# A nanobody interface with a DUF465 protein

The target is a DUF465 domain-containing protein from Alphaproteobacteria.

Target sequence: MNARSDISMKTDEVLRVELEVFRREHADLDAAISALQERSAADQLTLQRLKKQKLLLKDKIAQIEDRLTPDIIA

Starting nanobody, numbered sequentially along its chain: QVQLQESGGGVVGPGGSLRLACAFSGRTSSIEYVAWFRQTPGEERDFVAAINWDDGSTSYGDFVEGRFTITRDNAKNTVNLQMNFLKPEDTADYYCAAIVKGSGRRYSVYWGQGTQVTVSS

Every structure and binding outcome here comes from computation rather than experiment.

## CDR3 and its neighbouring loops

The first variant combined p.Glu32Pro, p.Ile51Val, p.Arg105Val and p.Tyr107Val. Binder Glu32 and Ile51 had grazed target Thr46 and Arg39, respectively, and Arg105 had lain against the like-charged target Arg49. Binder Tyr107 had covered target Thr46, Arg49 and Leu50, with a backbone hydrogen bond to Gln53. The resulting interface was predicted to be less stable. Val105 still met target Arg49, but Val107 reached only target Leu50. The pose shifted, costing binder Tyr33 and Asn52 contacts with target Asp43. Valine may have been too short to replace the tyrosine ring, though no swap was isolated.

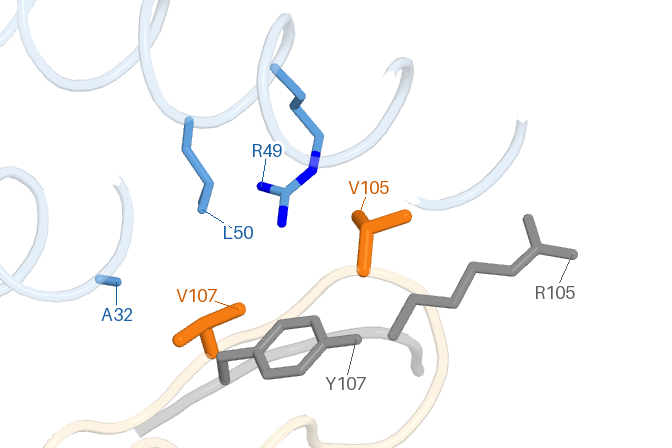
Swaps p.Tyr107Val and p.Arg105Val near target Ala32, Arg49 and Leu50, with the old binder laid onto the new pose, old side chains gray, new ones orange and target residues blue. These views use one predicted model apiece and draw its polar contacts as dashes; the description keeps to bonds found in a majority of the models.

Next came p.Glu32Arg, p.Arg105Ile, p.Arg106Tyr and p.Val109Ala. The old residues had met target Thr46, Arg49, Gln53 and Asp28, respectively, the first and third only faintly. The binder's predicted hold was much weaker. No reliable pose emerged, so contacts could not explain the loss.

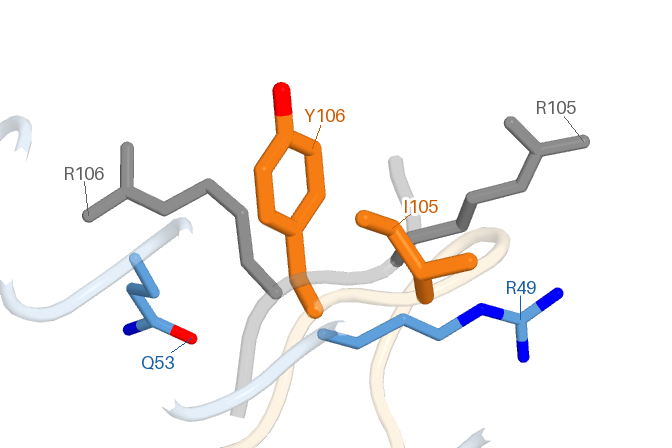
Swaps p.Arg105Ile and p.Arg106Tyr, overlaid on the earlier pose, near target Arg49 and Gln53.

Another variant joined p.Tyr33Phe and p.Ser59Lys to p.Tyr107Gln. Binder Tyr33 had rested on target Leu36, Asp43 and Thr46 and hydrogen-bonded to that aspartate, while Ser59 had bonded to target Arg39. The swaps brought a steep decline in predicted binding and an uncertain pose. Losing a hydroxyl, placing lysine near arginine and removing the ring at 107 were all possible causes.

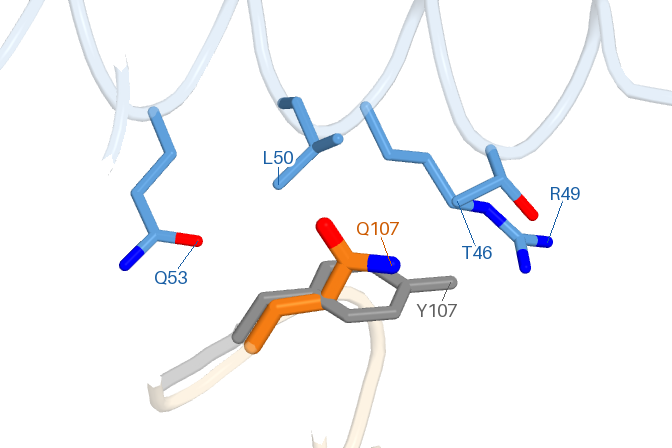
Swap p.Tyr107Gln, overlaid on the earlier pose, near target Thr46, Arg49, Leu50 and Gln53.

Within CDR2, p.Ile51Val, p.Asn52Ser and p.Ser59Ala replaced two neighbours of target Arg39 and the asparagine bonded to target Asp43. They yielded a far looser binder in the model, with no dependable placement. The shorter side chains at 52 and 59 may have forfeited their hydrogen bonds.

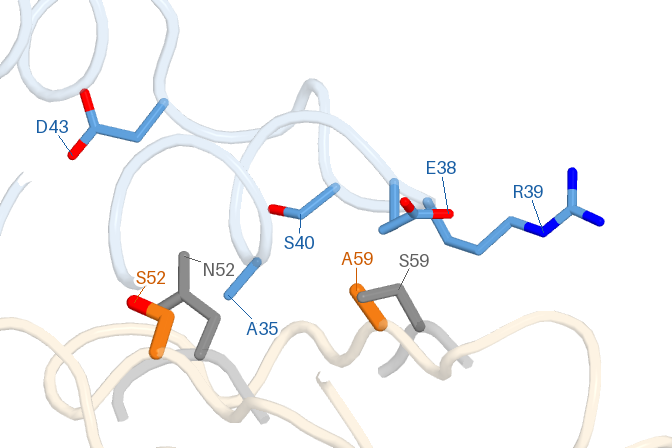
Swaps p.Ser59Ala and p.Asn52Ser near target Ala35, Arg39 and Asp43.

The swaps p.Ile51Gln, p.Asn52Lys and p.Tyr107Asp changed residues facing target Arg39, Asp43 and the Thr46 to Gln53 stretch, respectively. The computed interface was far less stable, and its geometry was unresolved. Lysine and aspartate offered charges opposite to target Asp43 and Arg49, but charge matching apparently did not suffice in this combination.

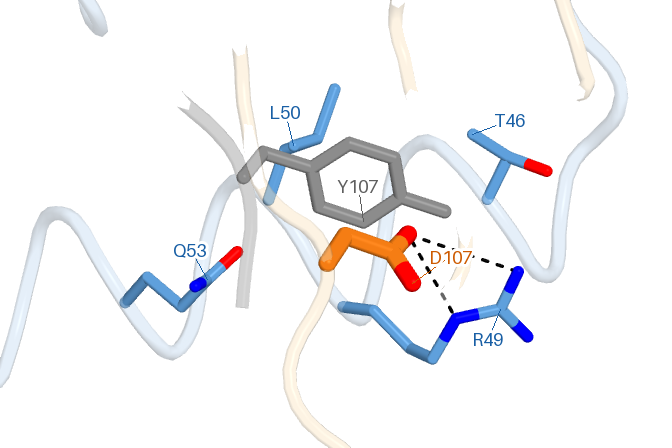
Swap p.Tyr107Asp beside target Thr46, Arg49, Leu50 and Gln53.

The next set was p.Tyr33Gln, p.Ile99Leu, p.Arg105His and p.Tyr107Lys. It altered both tyrosine contacts, the arginine beside target Arg49 and the isoleucine resting on target Ala32. The modelled hold was much weaker, without a trustworthy pose. Trading two rings for flexible polar chains may have removed too much packing surface.

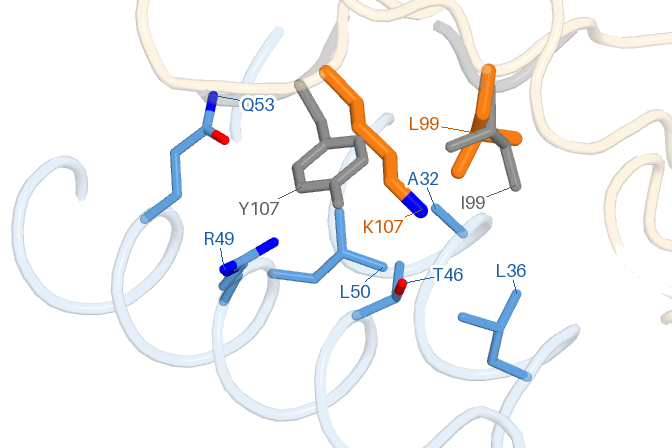
Swaps p.Tyr107Lys and p.Ile99Leu, overlaid on the earlier pose, near target Ala32, Leu36, Arg49 and Leu50.

Then came p.Ala35Val, p.Ser57Thr and p.Tyr107Val. Binder Ala35 had brushed the target's own Ala35, and Ser57 had hydrogen-bonded to target Arg39. Predicted binding fell sharply, and the binder could not be placed reliably. Valine at 107 had now appeared in two setbacks, although crowding from the other branched replacements might also have mattered.

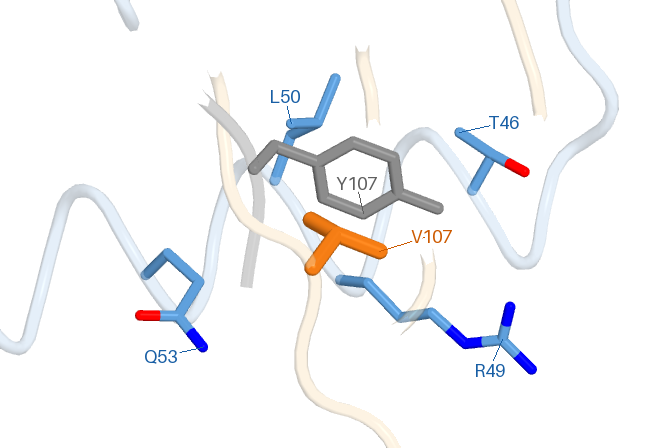
Swap p.Tyr107Val beside target Thr46, Arg49, Leu50 and Gln53.

## CDR2 at the target's Ala35 to Arg39 segment

Still on the starting sequence, p.Ser59Asn replaced a serine that had both touched and hydrogen-bonded to target Arg39. It yielded a tighter predicted binder and became the working design. Asn59 kept those contacts and added a hydrogen bond to the backbone of target Ala35, while binder Ser57 lost its bonds to Arg39. The longer amide's reach to the backbone probably outweighed that loss.

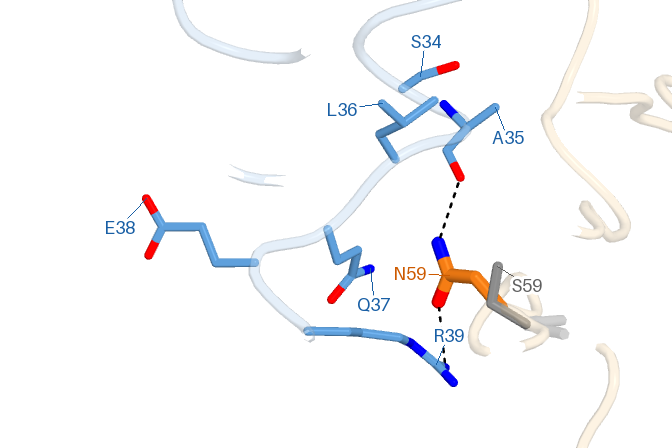
Swap p.Ser59Asn beside target Ser34 through Arg39.

## CDR1 and CDR3 along the target's Asp43 to Gln53 helix

The following variant carried p.Val34Ile, p.Gly104Ser, p.Arg105Gly and p.Ser108Arg. Of the old residues, only Arg105 had made steady contact, against target Arg49. The interface was predicted to be more stable, and all four swaps entered the working design. None of the new residues touched the target consistently. Relief of repulsion between the arginines was a plausible contributor, but it was not isolated, and earlier combinations lacking Arg105 had fared poorly.

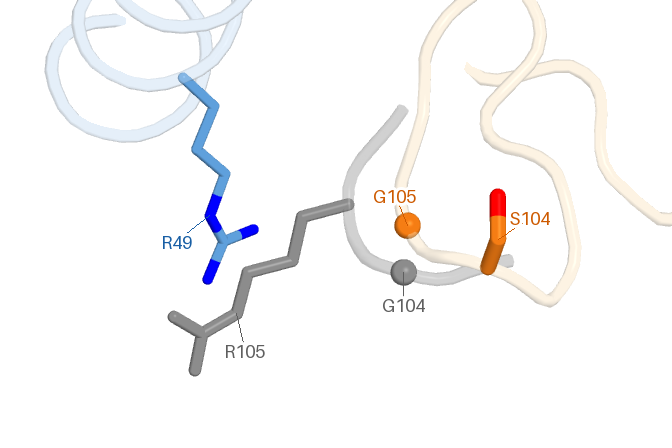
Swaps p.Arg105Gly and p.Gly104Ser near target Arg49.

On its own, p.Tyr33Asn replaced the ring that had met target Leu36, Asp43 and Thr46. The predicted hold was weaker. Asn33 retained only the Leu36 contact, and binder Phe47 came away from target Ser34. Asparagine was probably too short to bond to target Asp43 from here.

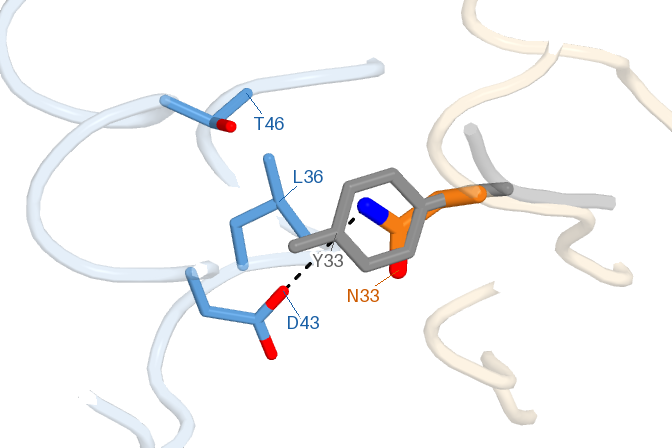
Swap p.Tyr33Asn beside target Leu36, Asp43 and Thr46.

With p.Arg106Lys, an arginine that had skimmed target Gln53 became lysine. Computed binding showed no real shift, so the working design kept arginine. Lys106 settled against Gln53, but this charge-preserving change apparently added little.

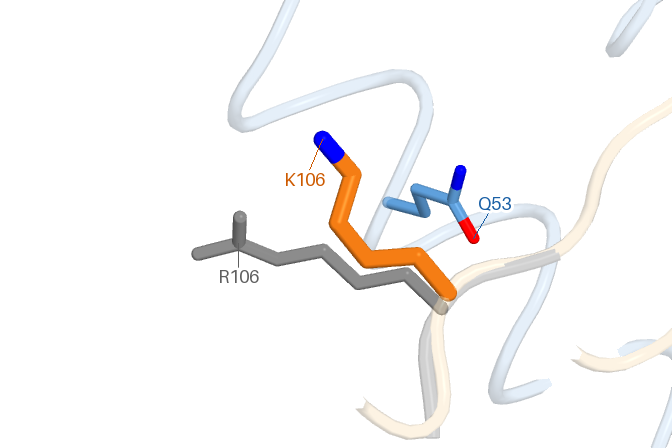
Swap p.Arg106Lys beside target Gln53.

## Across the three binding loops

The swaps p.Ala35Ser, p.Asn59Asp and p.Tyr107Asn altered a faint contact with target Ala35, the bond to its backbone and the ring over target Thr46, Arg49 and Leu50. They produced a much looser predicted binder with no credible pose. Aspartate cannot donate a hydrogen bond as asparagine does, which may have compounded the loss of the ring.

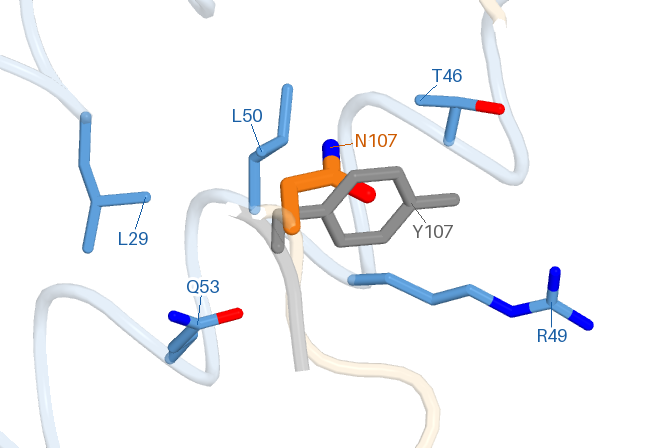
Swap p.Tyr107Asn, overlaid on the earlier pose, near target Thr46, Arg49, Leu50 and Gln53.

Next were p.Trp53Leu, p.Asn59Ser, p.Lys101Glu and p.Val109Phe. Binder Trp53 had lacked a steady partner, Asn59 had bonded to target Ala35, Lys101 had sat near target Arg49, and Val109 had touched target Asp28. The modelled interface was far less stable, and its contacts could not be assigned. Undoing the asparagine or adding bulk at 109 might have overwhelmed any benefit of reversing the charge.

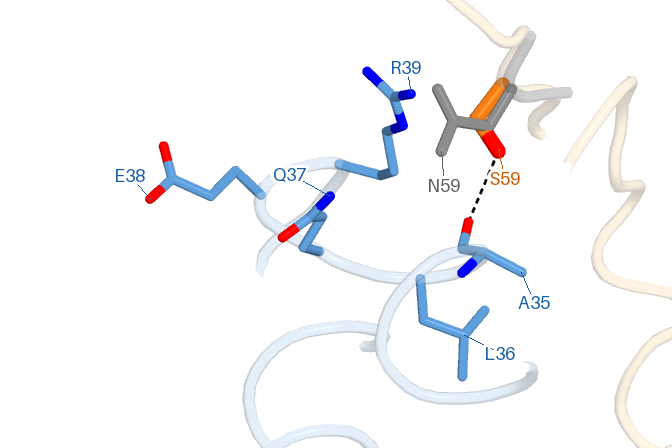
Swap p.Asn59Ser beside target Ala35 through Arg39.

Another variant combined p.Tyr33His, p.Val100Ala and p.Lys101Leu. These replaced the tyrosine bonded to target Asp43, a valine with no lasting contact and the lysine near target Arg49. Predicted binding improved, and all three were carried forward. His33 kept the bond to Asp43 and the packing against target Leu36, while Ala100 and Leu101 made no steady contact. Elsewhere, binder Ala50 met target Ala35, Asn59 leaned on target Gln37, and Tyr107 bonded to target Thr46. Histidine seemed to preserve tyrosine's main roles while leucine removed a repulsive charge, but their shares could not be separated.

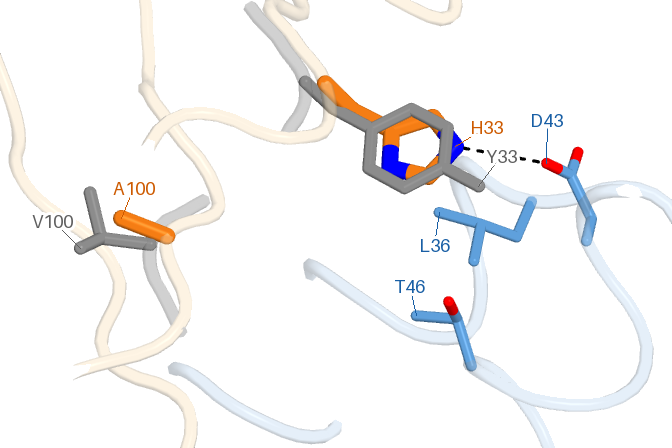
Swaps p.Tyr33His and p.Val100Ala with target Leu36, Asp43 and Thr46.

## The periphery and the polar contacts

The swap p.Trp53Met changed a CDR2 residue with no regular target contact. The result was predicted to be about equivalent to the working design and was not retained. Methionine also found no partner, which probably explained the indifference.

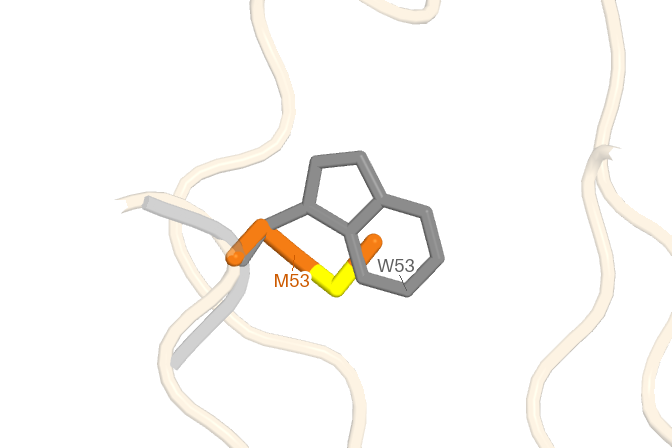
Swap p.Trp53Met, with no target residue close enough to draw.

Then p.Asn59Ser, p.Ser104Gly and p.Arg108Ala were applied together. Only Asn59 had engaged the target, bonding to its Gln37 and the backbone of its Ala35. The computed interface was much less stable. Ser59 merely grazed Ala35, binder Phe47 and Ala50 lost their respective contacts with target Ser34 and Ala35, and binder Asp62 approached the like-charged target Glu38. Losing the amide was the likeliest cause, given the earlier single swap, though the CDR3 changes may have contributed.

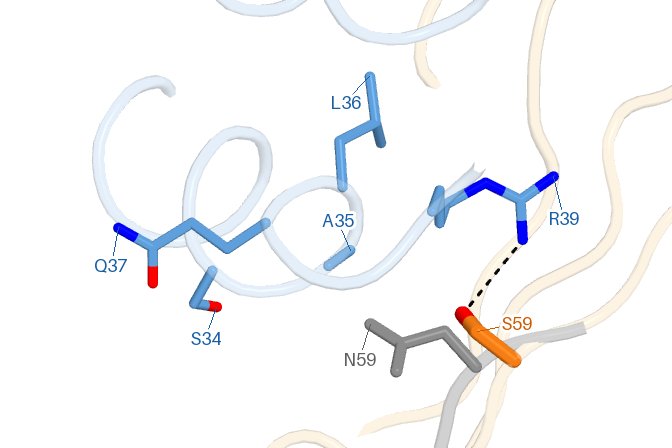
Swap p.Asn59Ser near target Ser34, Ala35, Gln37 and Arg39.

In CDR3, p.Gly102Leu replaced a glycine that had no steady partner on the target. The predicted hold was essentially unchanged, and glycine stayed. Leucine made no lasting contact either, suggesting room for bulk but little to gain from it.

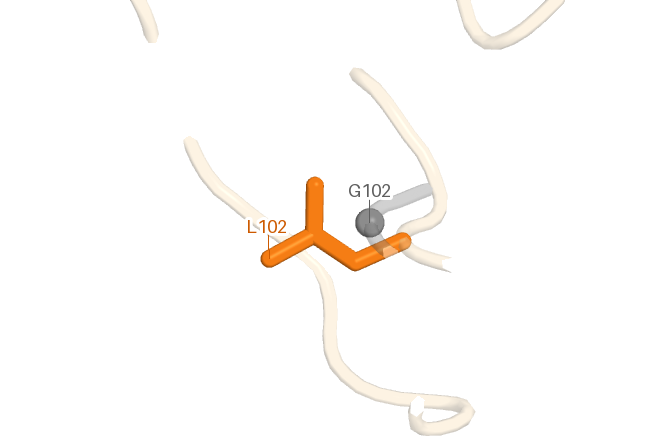
Swap p.Gly102Leu, with no target residue close enough to draw.

The swaps p.His33Glu, p.Asn59Ser, p.Ala100Val and p.Arg108Ala changed the partner of target Leu36 and Asp43, the partner of target Ala35 and Gln37, and two residues without steady contacts. Predicted binding declined steeply, leaving no reliable pose. Glutamate may have repelled target Asp43 while serine gave up the amide's hydrogen bonds.

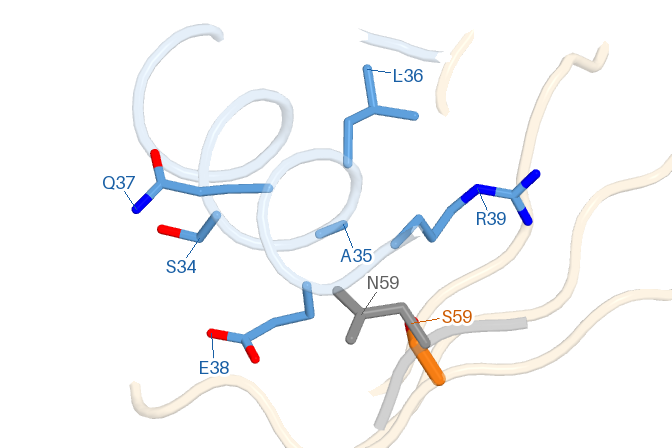
Swap p.Asn59Ser beside target Ser34 through Arg39.

## The whole interface

The best design carried p.Tyr33His, p.Val34Ile, p.Ser59Asn, p.Val100Ala, p.Lys101Leu, p.Gly104Ser, p.Arg105Gly and p.Ser108Arg. It was predicted to bind far better than the start, with a confidently modelled interface.

Final sequence: QVQLQESGGGVVGPGGSLRLACAFSGRTSSIEHIAWFRQTPGEERDFVAAINWDDGSTNYGDFVEGRFTITRDNAKNTVNLQMNFLKPEDTADYYCAAIALGSSGRYRVYWGQGTQVTVSS

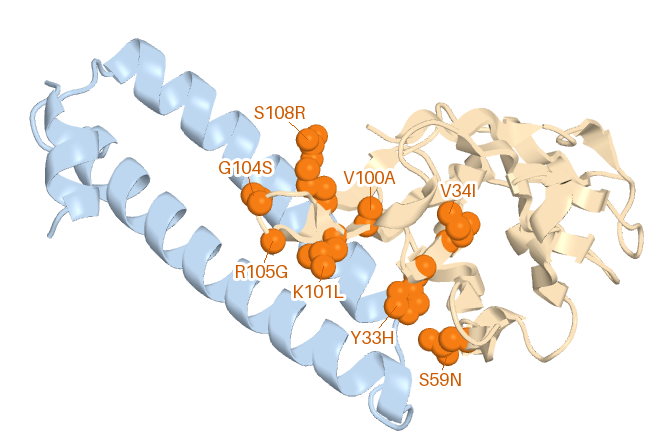
The final complex, with the target pale blue, the binder pale orange and side chains that differ from the start as orange spheres.

The predictions favored asparagine at binder position 59, where its amide reached target Gln37 and the Ala35 backbone. At 33 they favored a hydrogen-bonding ring, histidine or tyrosine, spanning target Leu36 and Asp43. Single swaps supported both preferences. They also favored keeping Tyr107 across target Thr46, Arg49 and Leu50, and Asn52 bonded to target Asp43. Every replacement of those two fared worse, though always alongside other swaps.

Binder Ile99 and Val109 supplied aliphatic packing against target Ala32 and Asp28. Framework Phe37, Phe47 and Trp111 covered target Asp28, Ala31, Ser34 and Ala35, but were never varied.

On these predictions, a binder should avoid serine at 59, a short or acidic side chain at 33, and loss of the ring at 107. More tentatively, the predictions favored uncharged residues at 101 and 105, keeping positive charge away from target Arg49.